# Substitutions in a nanobody against Hydrocarboniphaga cytochrome c

Target, cytochrome c from Hydrocarboniphaga: MRSVWKWSVWLSLIVSSVSPALAVELEGFDKDVMQAMDDAFKDLEPVIGARNTEAAISDVQVLLEGYQWTGDYFKARTDTPDAVQWNAEGHALLESVLASLNRQDFEKAAESARATAKNCKACHEVYKKSLSR

Starting nanobody binder, numbered sequentially along its chain: QVKLQESGGGLVQPGGSLRLSCASSVPISSFSIMGWYRQAPGKQRELVAGITRYGDEVYADSVKGRFTISRDDAKNTVFLQMNSLTTEDTAVYYCNALSFEDYKITTYWGQGTQVTVSS

Computed backbone of the complex, before any changes:
């Protein structure tokens, strides 16, 4: 004997199609700087994994210069405090990568490089559409 | 090798105007972006305006509508027209340029020119 109790629970799926109410325009963002940073990021973890200290330091130096300009850009605006914070955090993480590479701590360097990539992705998820324009 | 030379700074009354020039010793088309930073006493250096090699312009929110950046590639010069000046615009203004070659970013600075807005 199977007794089946049917409880009709009306789950209202609140599907909020949340359109971005406002897209921040990033006029005058330097595309060449962004391309150089993207290329250095794609190369960084592989060269750390290969224990290539010179190539890894070269990539980090490109990233530090790019983070400096990018930080100056976002600080000059009043509408991107999240990007200012992400930039400051990413810069500190890159300094950690550099310090780890200088002591040949490739495990820590790789950890800090992955954290920097997550930081970069967080900013891109908010501003990627504006940068591609 | 690369030399950036600012000119056009000076003393001006509130509400006045100045035009800064930055002459480059190399073609300015070789830079990805050129612009102006400023540093007031006791403050950090801040971006004021920039212009990319493609003509895209950036302005700090504090100067939008008052300052205009422009470039003249034939003269290897970038200009900053500063209108409606206030005492808060008092600073040393530095020309800045970024180049991108062989996957390197190189940053160049001028020596700075003083702008003083005072009654």
């Amino acid at each position: 004997m199977r007794s089946v109790w049917k409880w009709s629970v009306w789950l209202s799926l609140i599907v909020s199609s949340v359109s971005p109410a406002l897209a921040v325009e990033l006029e005058g963002f330097d595309k060449d700087v962004m391309q150089a940073m993207d290329d250095a990021f794609k190369d960084l973890e592989p060269v750390i994994g290969a224990r290539n200290t010179e190539a890894a330091i070269s990539d980090v130096q490109v990233l530090l210069e790019g983070y400096q300009w990018t930080g100056d850009y976002f600080k000059a605006r009043t509408d991107t405090p999240d990007a200012v914070q992400w930039n400051a955090e990413g810069h500190a993480l890159l300094e950690s990568v550099l310090a780890s590479l200088n002591r040949q701590d490739f495990e820590k360097a790789a950890e800090s490089a992955r954290a920097t990539a997550k930081n970069c992705k967080a900013c891109h998820e908010v501003y990627k559409k504006s940068l591609s324009r | 090798q690369v030399k950036l030379q600012e000119s056009g700074g000076g003393l001006v009354q509130p509400g006045g105007s100045l035009r800064l020039s930055c002459a480059s010793s190399v073609p300015i088309s070789s830079f990805s972006i050129m612009g102006w930073y400023r540093q007031a006493p006791g403050k950090q250096r801040e971006l004021v305006a920039g212009i990319t090699r493609y003509g895209d312009e950036v302005y700090a929110d504090s100067v939008k509508g008052r300052f205009t950046i422009s470039r003249d590639d034939a003269k290897n010069t970038v200009f900053l027209q500063m209108n409606s000046l206030t005492t808060e615009d008092t600073a040393v203004y530095y020309c800045n340029a970024l180049s991108f070659e062989d996957y390197k970013i190189t940053t160049y600075w001028g020596q700075g020119t003083q702008v003083t807005v005072s009654s």

All structures and binding effects described here are computed, and only experiments could confirm them.

## Trial 1

The starting binder receives S32->P + Y54->L + L98->F. Binder S32 hydrogen-bonds to target D30 and rests against target D32, which binder Y54 grazes, while binder L98 lies against target W69. The combination is predicted to weaken binding greatly and is dropped. No reliable binding pose emerges. Proline removes a hydroxyl and may distort CDR1, but its effect cannot be separated from the others.

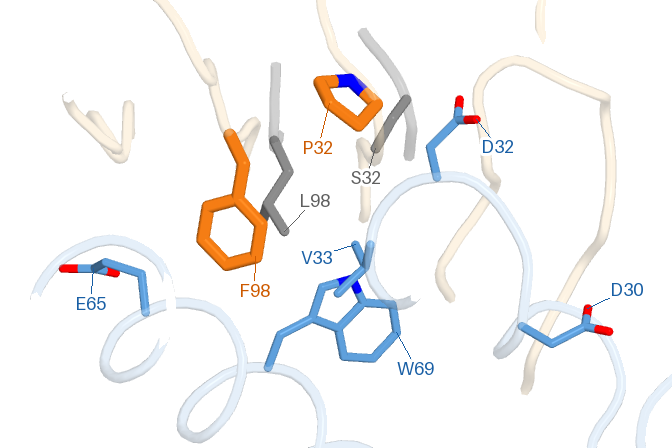
S32->P + L98->F, with old side chains in gray, new ones in orange, and target D30, D32, V33, E65 and W69 in blue. These views use one predicted model apiece and draw its polar contacts as dashes; the text counts only contacts that most of the models share.

## Trial 2

I33->V + R53->E + Y103->I alters all three binding loops. I33 contacts target D30 and W69, R53 forms a salt bridge with target D32, and Y103 brushes target D39 and V62. Predicted binding weakens sharply, so the starting design stays. The variant cannot be placed confidently. One plausible contributor is the charge reversal, which puts an acid beside target D32.

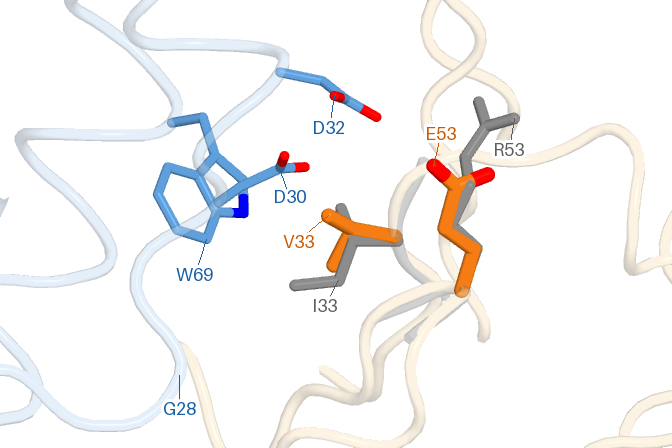
I33->V + R53->E overlaid on the earlier pose, with target G28, D30, D32 and W69.

## Trial 3

In S32->F + R53->H + V58->Y, the first two substitutions replace the polar partners of target D30 and D32, and the third replaces a valine lying against target G28 and Y73. The set is predicted to weaken binding severely and is discarded. Its pose is uncertain. Three rings may crowd the interface, and histidine, being mostly neutral, would replace the salt bridge poorly.

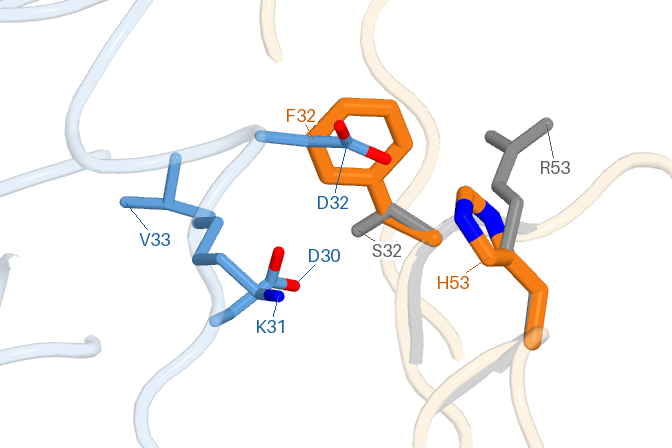
S32->F + R53->H superposed on the earlier pose, with target D30, K31, D32 and V33.

## Trial 4

D56->N neutralizes a CDR2 residue that only skims target G28 and K31. Predicted binding is essentially unchanged, and the aspartate is retained. N56 still skims target G28, while binder S32 loses its packing against target D32. This peripheral charge appears to matter little.

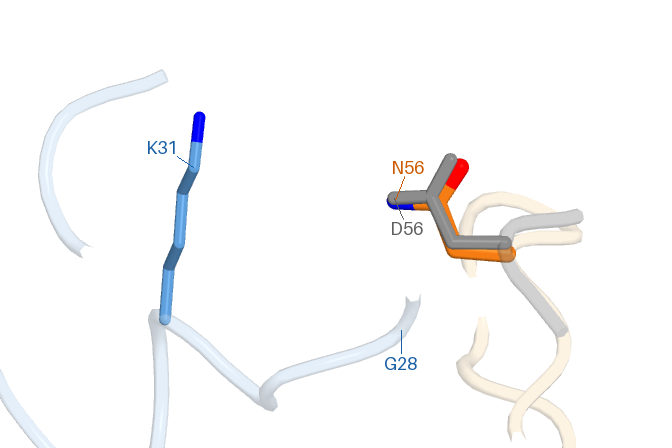
D56->N beside target G28 and K31.

## Trial 5

The next substitutions are S32->L + F100->Y + I105->L. Binder S32 engages target D30 and D32; in CDR3, F100 contacts target A36, and I105 spans target A36, V62 and E65. Together they are predicted to strengthen binding, and all three enter the best design so far.

Binder L32 gives up the hydrogen bond and packs against target D32 and V33, while Y100 and L105 keep their predecessors' partners. Elsewhere, binder Y54 settles against target D32, binder T107 adds a backbone hydrogen bond to target E65, and binder I33 loses contact with target D30. Better nonpolar packing on the target helices may explain the gain, though no substitution is tested alone.

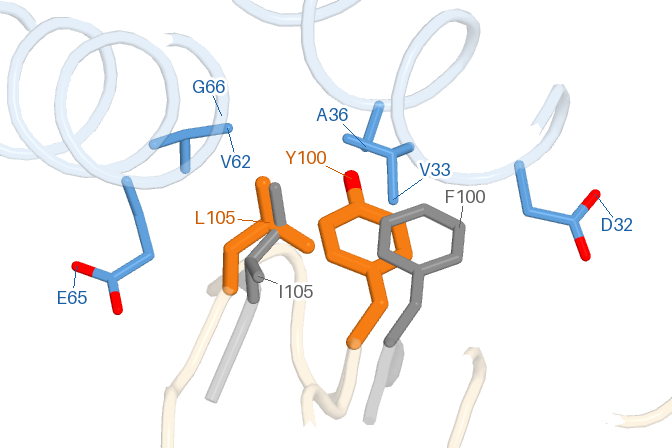
I105->L + F100->Y with target D32, V33, A36, V62, E65 and G66.

## Trial 6

R53->P + D56->S + Y100->Q changes the residues that respectively salt-bridge to target D32, graze target G28 and cover target A36. Binding is predicted to weaken greatly, and none is kept. P53 has no stable contact, S56 and Q100 touch their partners only lightly, and binder Y54 no longer packs against target D32. Losing both a salt bridge and aromatic packing is the likely cost.

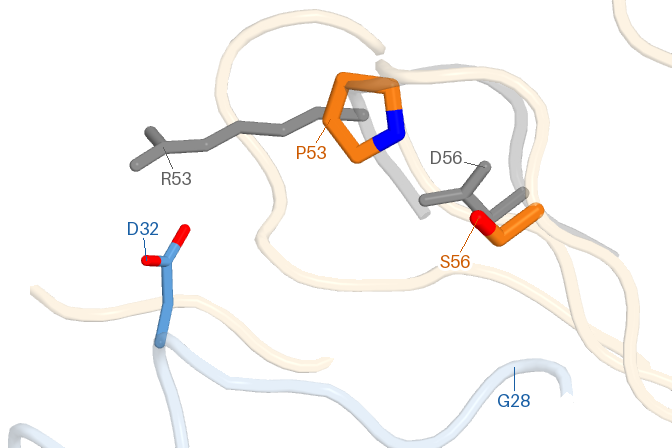
D56->S + R53->P with target G28 and D32.

## Trial 7

V58->H replaces the CDR2 valine resting on target G28 and Y73. This substitution is predicted to strengthen binding and joins the best design so far. H58 preserves both contacts and adds a hydrogen bond to the backbone of target G28, and binder I33 regains target D30. Histidine probably suits the site because its compact ring both packs and reaches a polar group in the target loop. Tyrosine appeared here only alongside other substitutions, so the two rings cannot be compared directly.

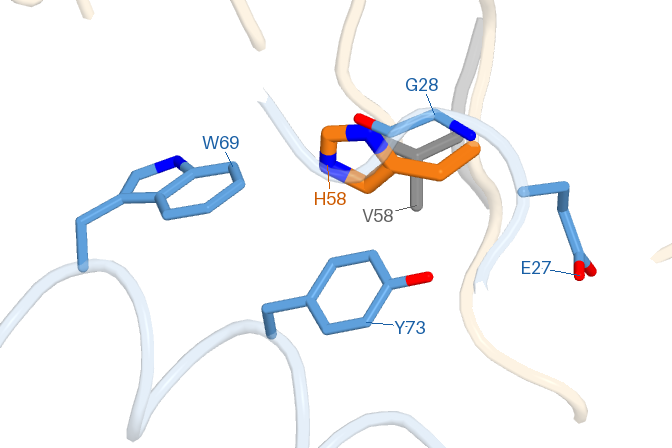
V58->H among target E27, G28, W69 and Y73.

## Trial 8

This trial applies I33->D + D56->P + T107->G. I33 sits against target D30 and W69, D56 grazes target G28, and T107 hydrogen-bonds to target E65. The prediction is a steep weakening of binding, and the variant is set aside. It has no dependable pose. Aspartate may be repelled by target D30, glycine lacks threonine's hydroxyl, and proline may strain CDR2.

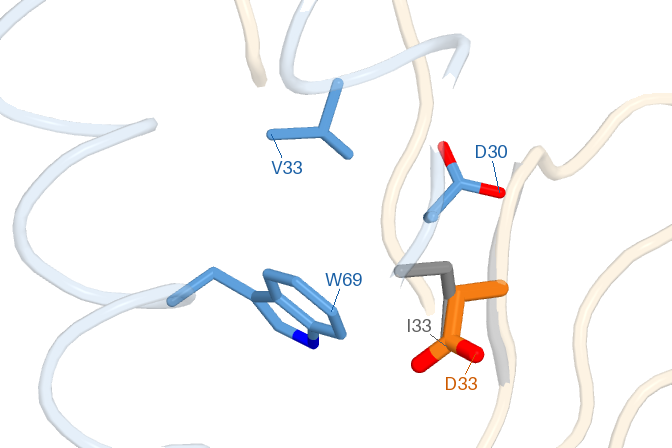
I33->D mapped onto the earlier pose, with target D30, V33 and W69.

## Trial 9

L32->D + Y103->G + K104->V replaces the leucine on target D32 and V33, along with two CDR3 residues that brush target V62, with Y103 also reaching target S58. These changes are predicted to weaken binding greatly and are not adopted. New contacts cannot be assigned reliably. Adding an acid and removing a lysine plausibly increases repulsion from this acidic surface, and glycine may loosen the loop.

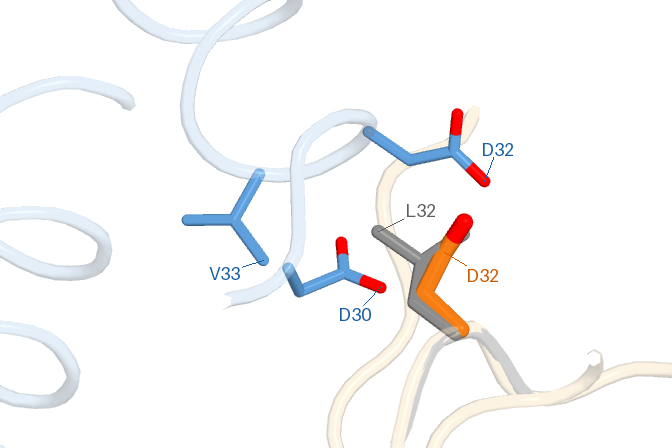
Binder L32->D overlaid on the earlier pose, with target D30, D32 and V33.

## Trial 10

L32->E changes only the binder leucine that contacts target D32 and V33. Modelled binding weakens drastically, so leucine stays. Again no convincing pose is found. A single acid here is enough to do this, probably because it sacrifices nonpolar packing and faces the carboxylates of target D30 and D32.

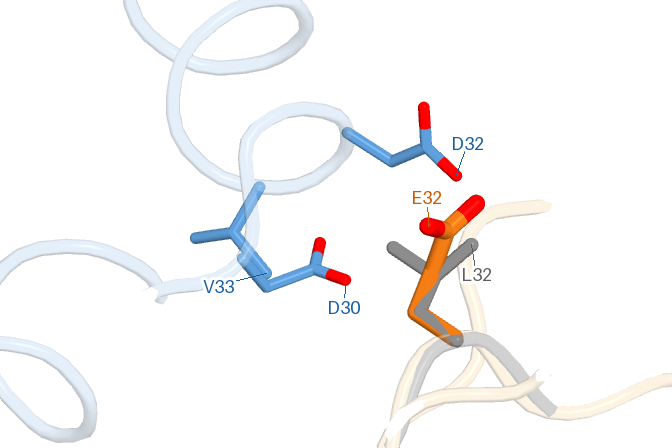
Binder L32->E superposed on the earlier pose, with target D30, D32 and V33.

## Trial 11

L98->F, part of trial 1, now acts alone on the CDR3 residue lying against target W69. It is predicted to weaken binding and is rejected. F98 still meets the tryptophan, but binder T107 loses its backbone hydrogen bond to target E65. The larger side chain may nudge the neighboring stretch of CDR3 out of position.

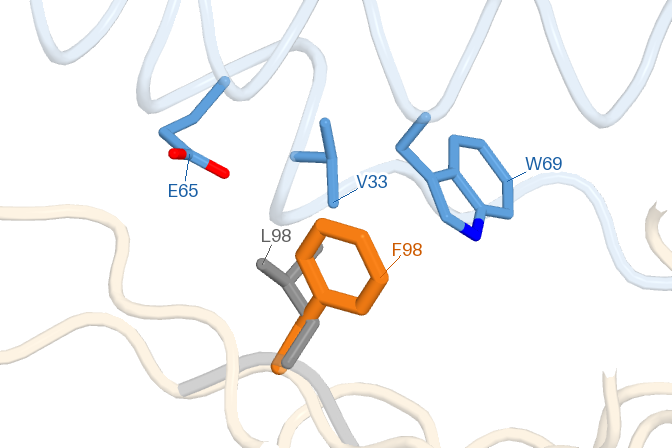
L98->F with target V33, E65 and W69.

## Trial 12

The binder next receives R53->L + Y100->H + Y103->H. In the best design so far, R53 only grazes target D32, Y100 covers target A36, and Y103 skims target S58 and V62. Predicted binding weakens, and the set is dropped. L53 has no persistent contact, H100 stays on target A36, and H103 skims only target V62. Loss of a positive charge near the target's acids may contribute, but the small contact changes do not settle the cause.

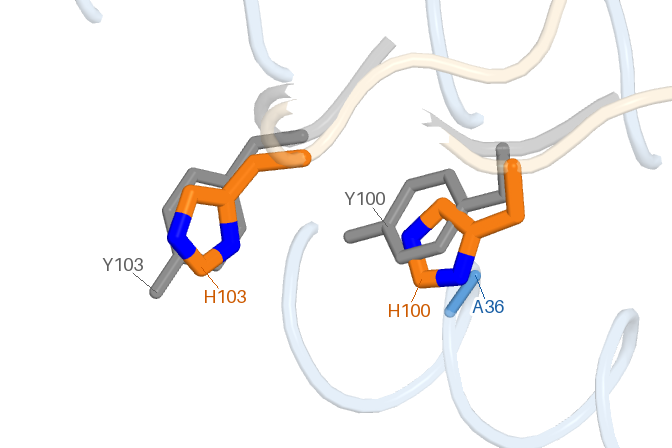
Y100->H + Y103->H with target A36.

## Trial 13

E57->T removes a CDR2 acid in slight contact with target E27 and G28. The substitution is predicted to leave binding about the same and is not carried forward. T57 makes the same glancing contacts, suggesting that this side chain, like that of binder D56, contributes little.

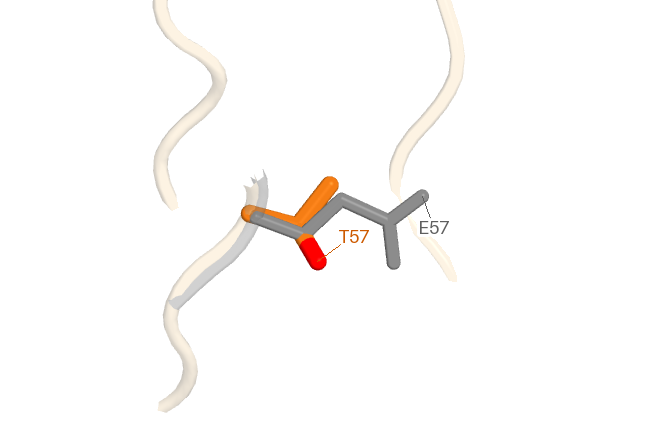
E57->T, with no target residue near enough to be drawn.

## Trial 14

R53->N exchanges the arginine that lightly touches target D32 for a shorter, neutral residue. It is predicted to weaken binding greatly, and arginine is kept. The binder shifts to a different pose, in which N53 brushes target K108. Arginine may help orient the binder through attraction to the acidic patch even without close contact, consistent with the poorer predictions for every variant that replaces it.

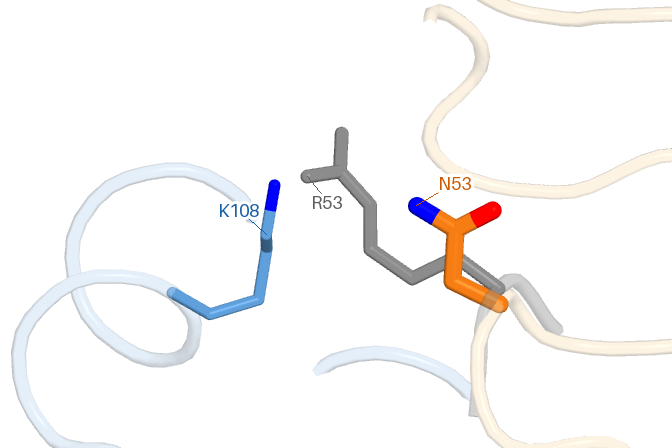
R53->N with target K108, the earlier binder being overlaid on the new pose.

## Trial 15

L98->S + K104->L + L105->I falls entirely within CDR3. Binder L98 rests against target W69, K104 grazes target V62, and L105 spans target A36, V62 and E65. The combination is predicted to weaken binding severely, leaving the best design so far unchanged. No trustworthy pose is obtained. The small, polar serine would cover target W69 poorly, and losing the lysine may reduce attraction to the acidic surface. Isoleucine at binder position 105 seems a less likely cause, since the starting design accommodates it, but none of the three is tested alone.

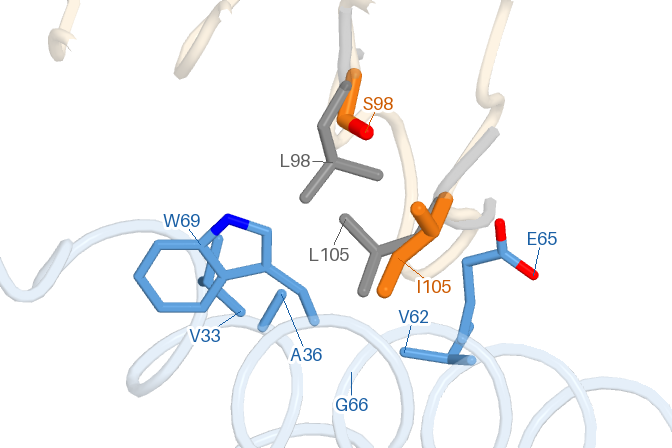
L105->I + L98->S overlaid on the earlier pose, with target V33, A36, V62, E65, G66 and W69.

## Final design

The best design overall comes from trial 7 and carries S32->L + V58->H + F100->Y + I105->L. Relative to the start, these substitutions are predicted to strengthen binding greatly, and the interface is modelled with confidence.

Final sequence: QVKLQESGGGLVQPGGSLRLSCASSVPISSFLIMGWYRQAPGKQRELVAGITRYGDEHYADSVKGRFTISRDDAKNTVFLQMNSLTTEDTAVYYCNALSYEDYKLTTYWGQGTQVTVSS

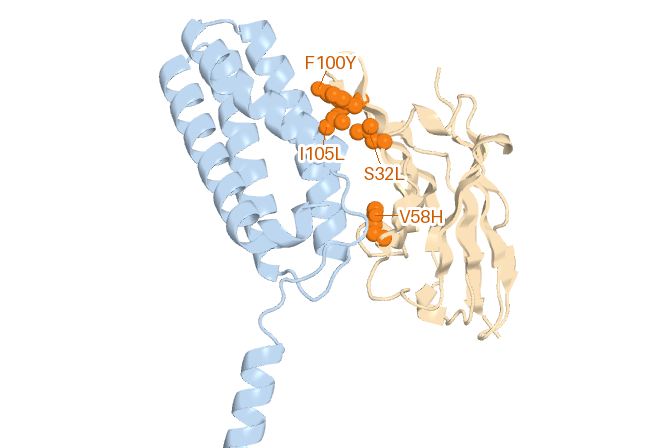
The final complex, with the target in pale blue, the binder in pale orange and side chains that differ from the start as orange spheres.

## What the target wants from a binder

The predictions favor a binder that covers the nonpolar patches of an otherwise acidic surface. Medium-sized aliphatic side chains do much of this: binder L32 on target D32 and V33, binder I33 and L98 on target W69, and binder L105 on target A36, V62 and E65. Binder Y100 adds an aromatic ring against target A36.

The favored polar contacts join binder H58 to the target G28 backbone, binder Y54 to target D32, and binder T107 to target E65. Arginine is preferred at binder position 53 despite its light contact. The framework also contributes, although it is never varied: Y37 hydrogen-bonds to target D72, L47 and A60 meet target A76, and D61 hydrogen-bonds to target A76 and T78.

The predictions argue against an acid at binder position 32, replacing R53, or enlarging L98 to phenylalanine. Acids at binder positions 33 and 53, serine at 98, and prolines or glycines introduced into the loops also look unfavorable, though they appear only in combinations.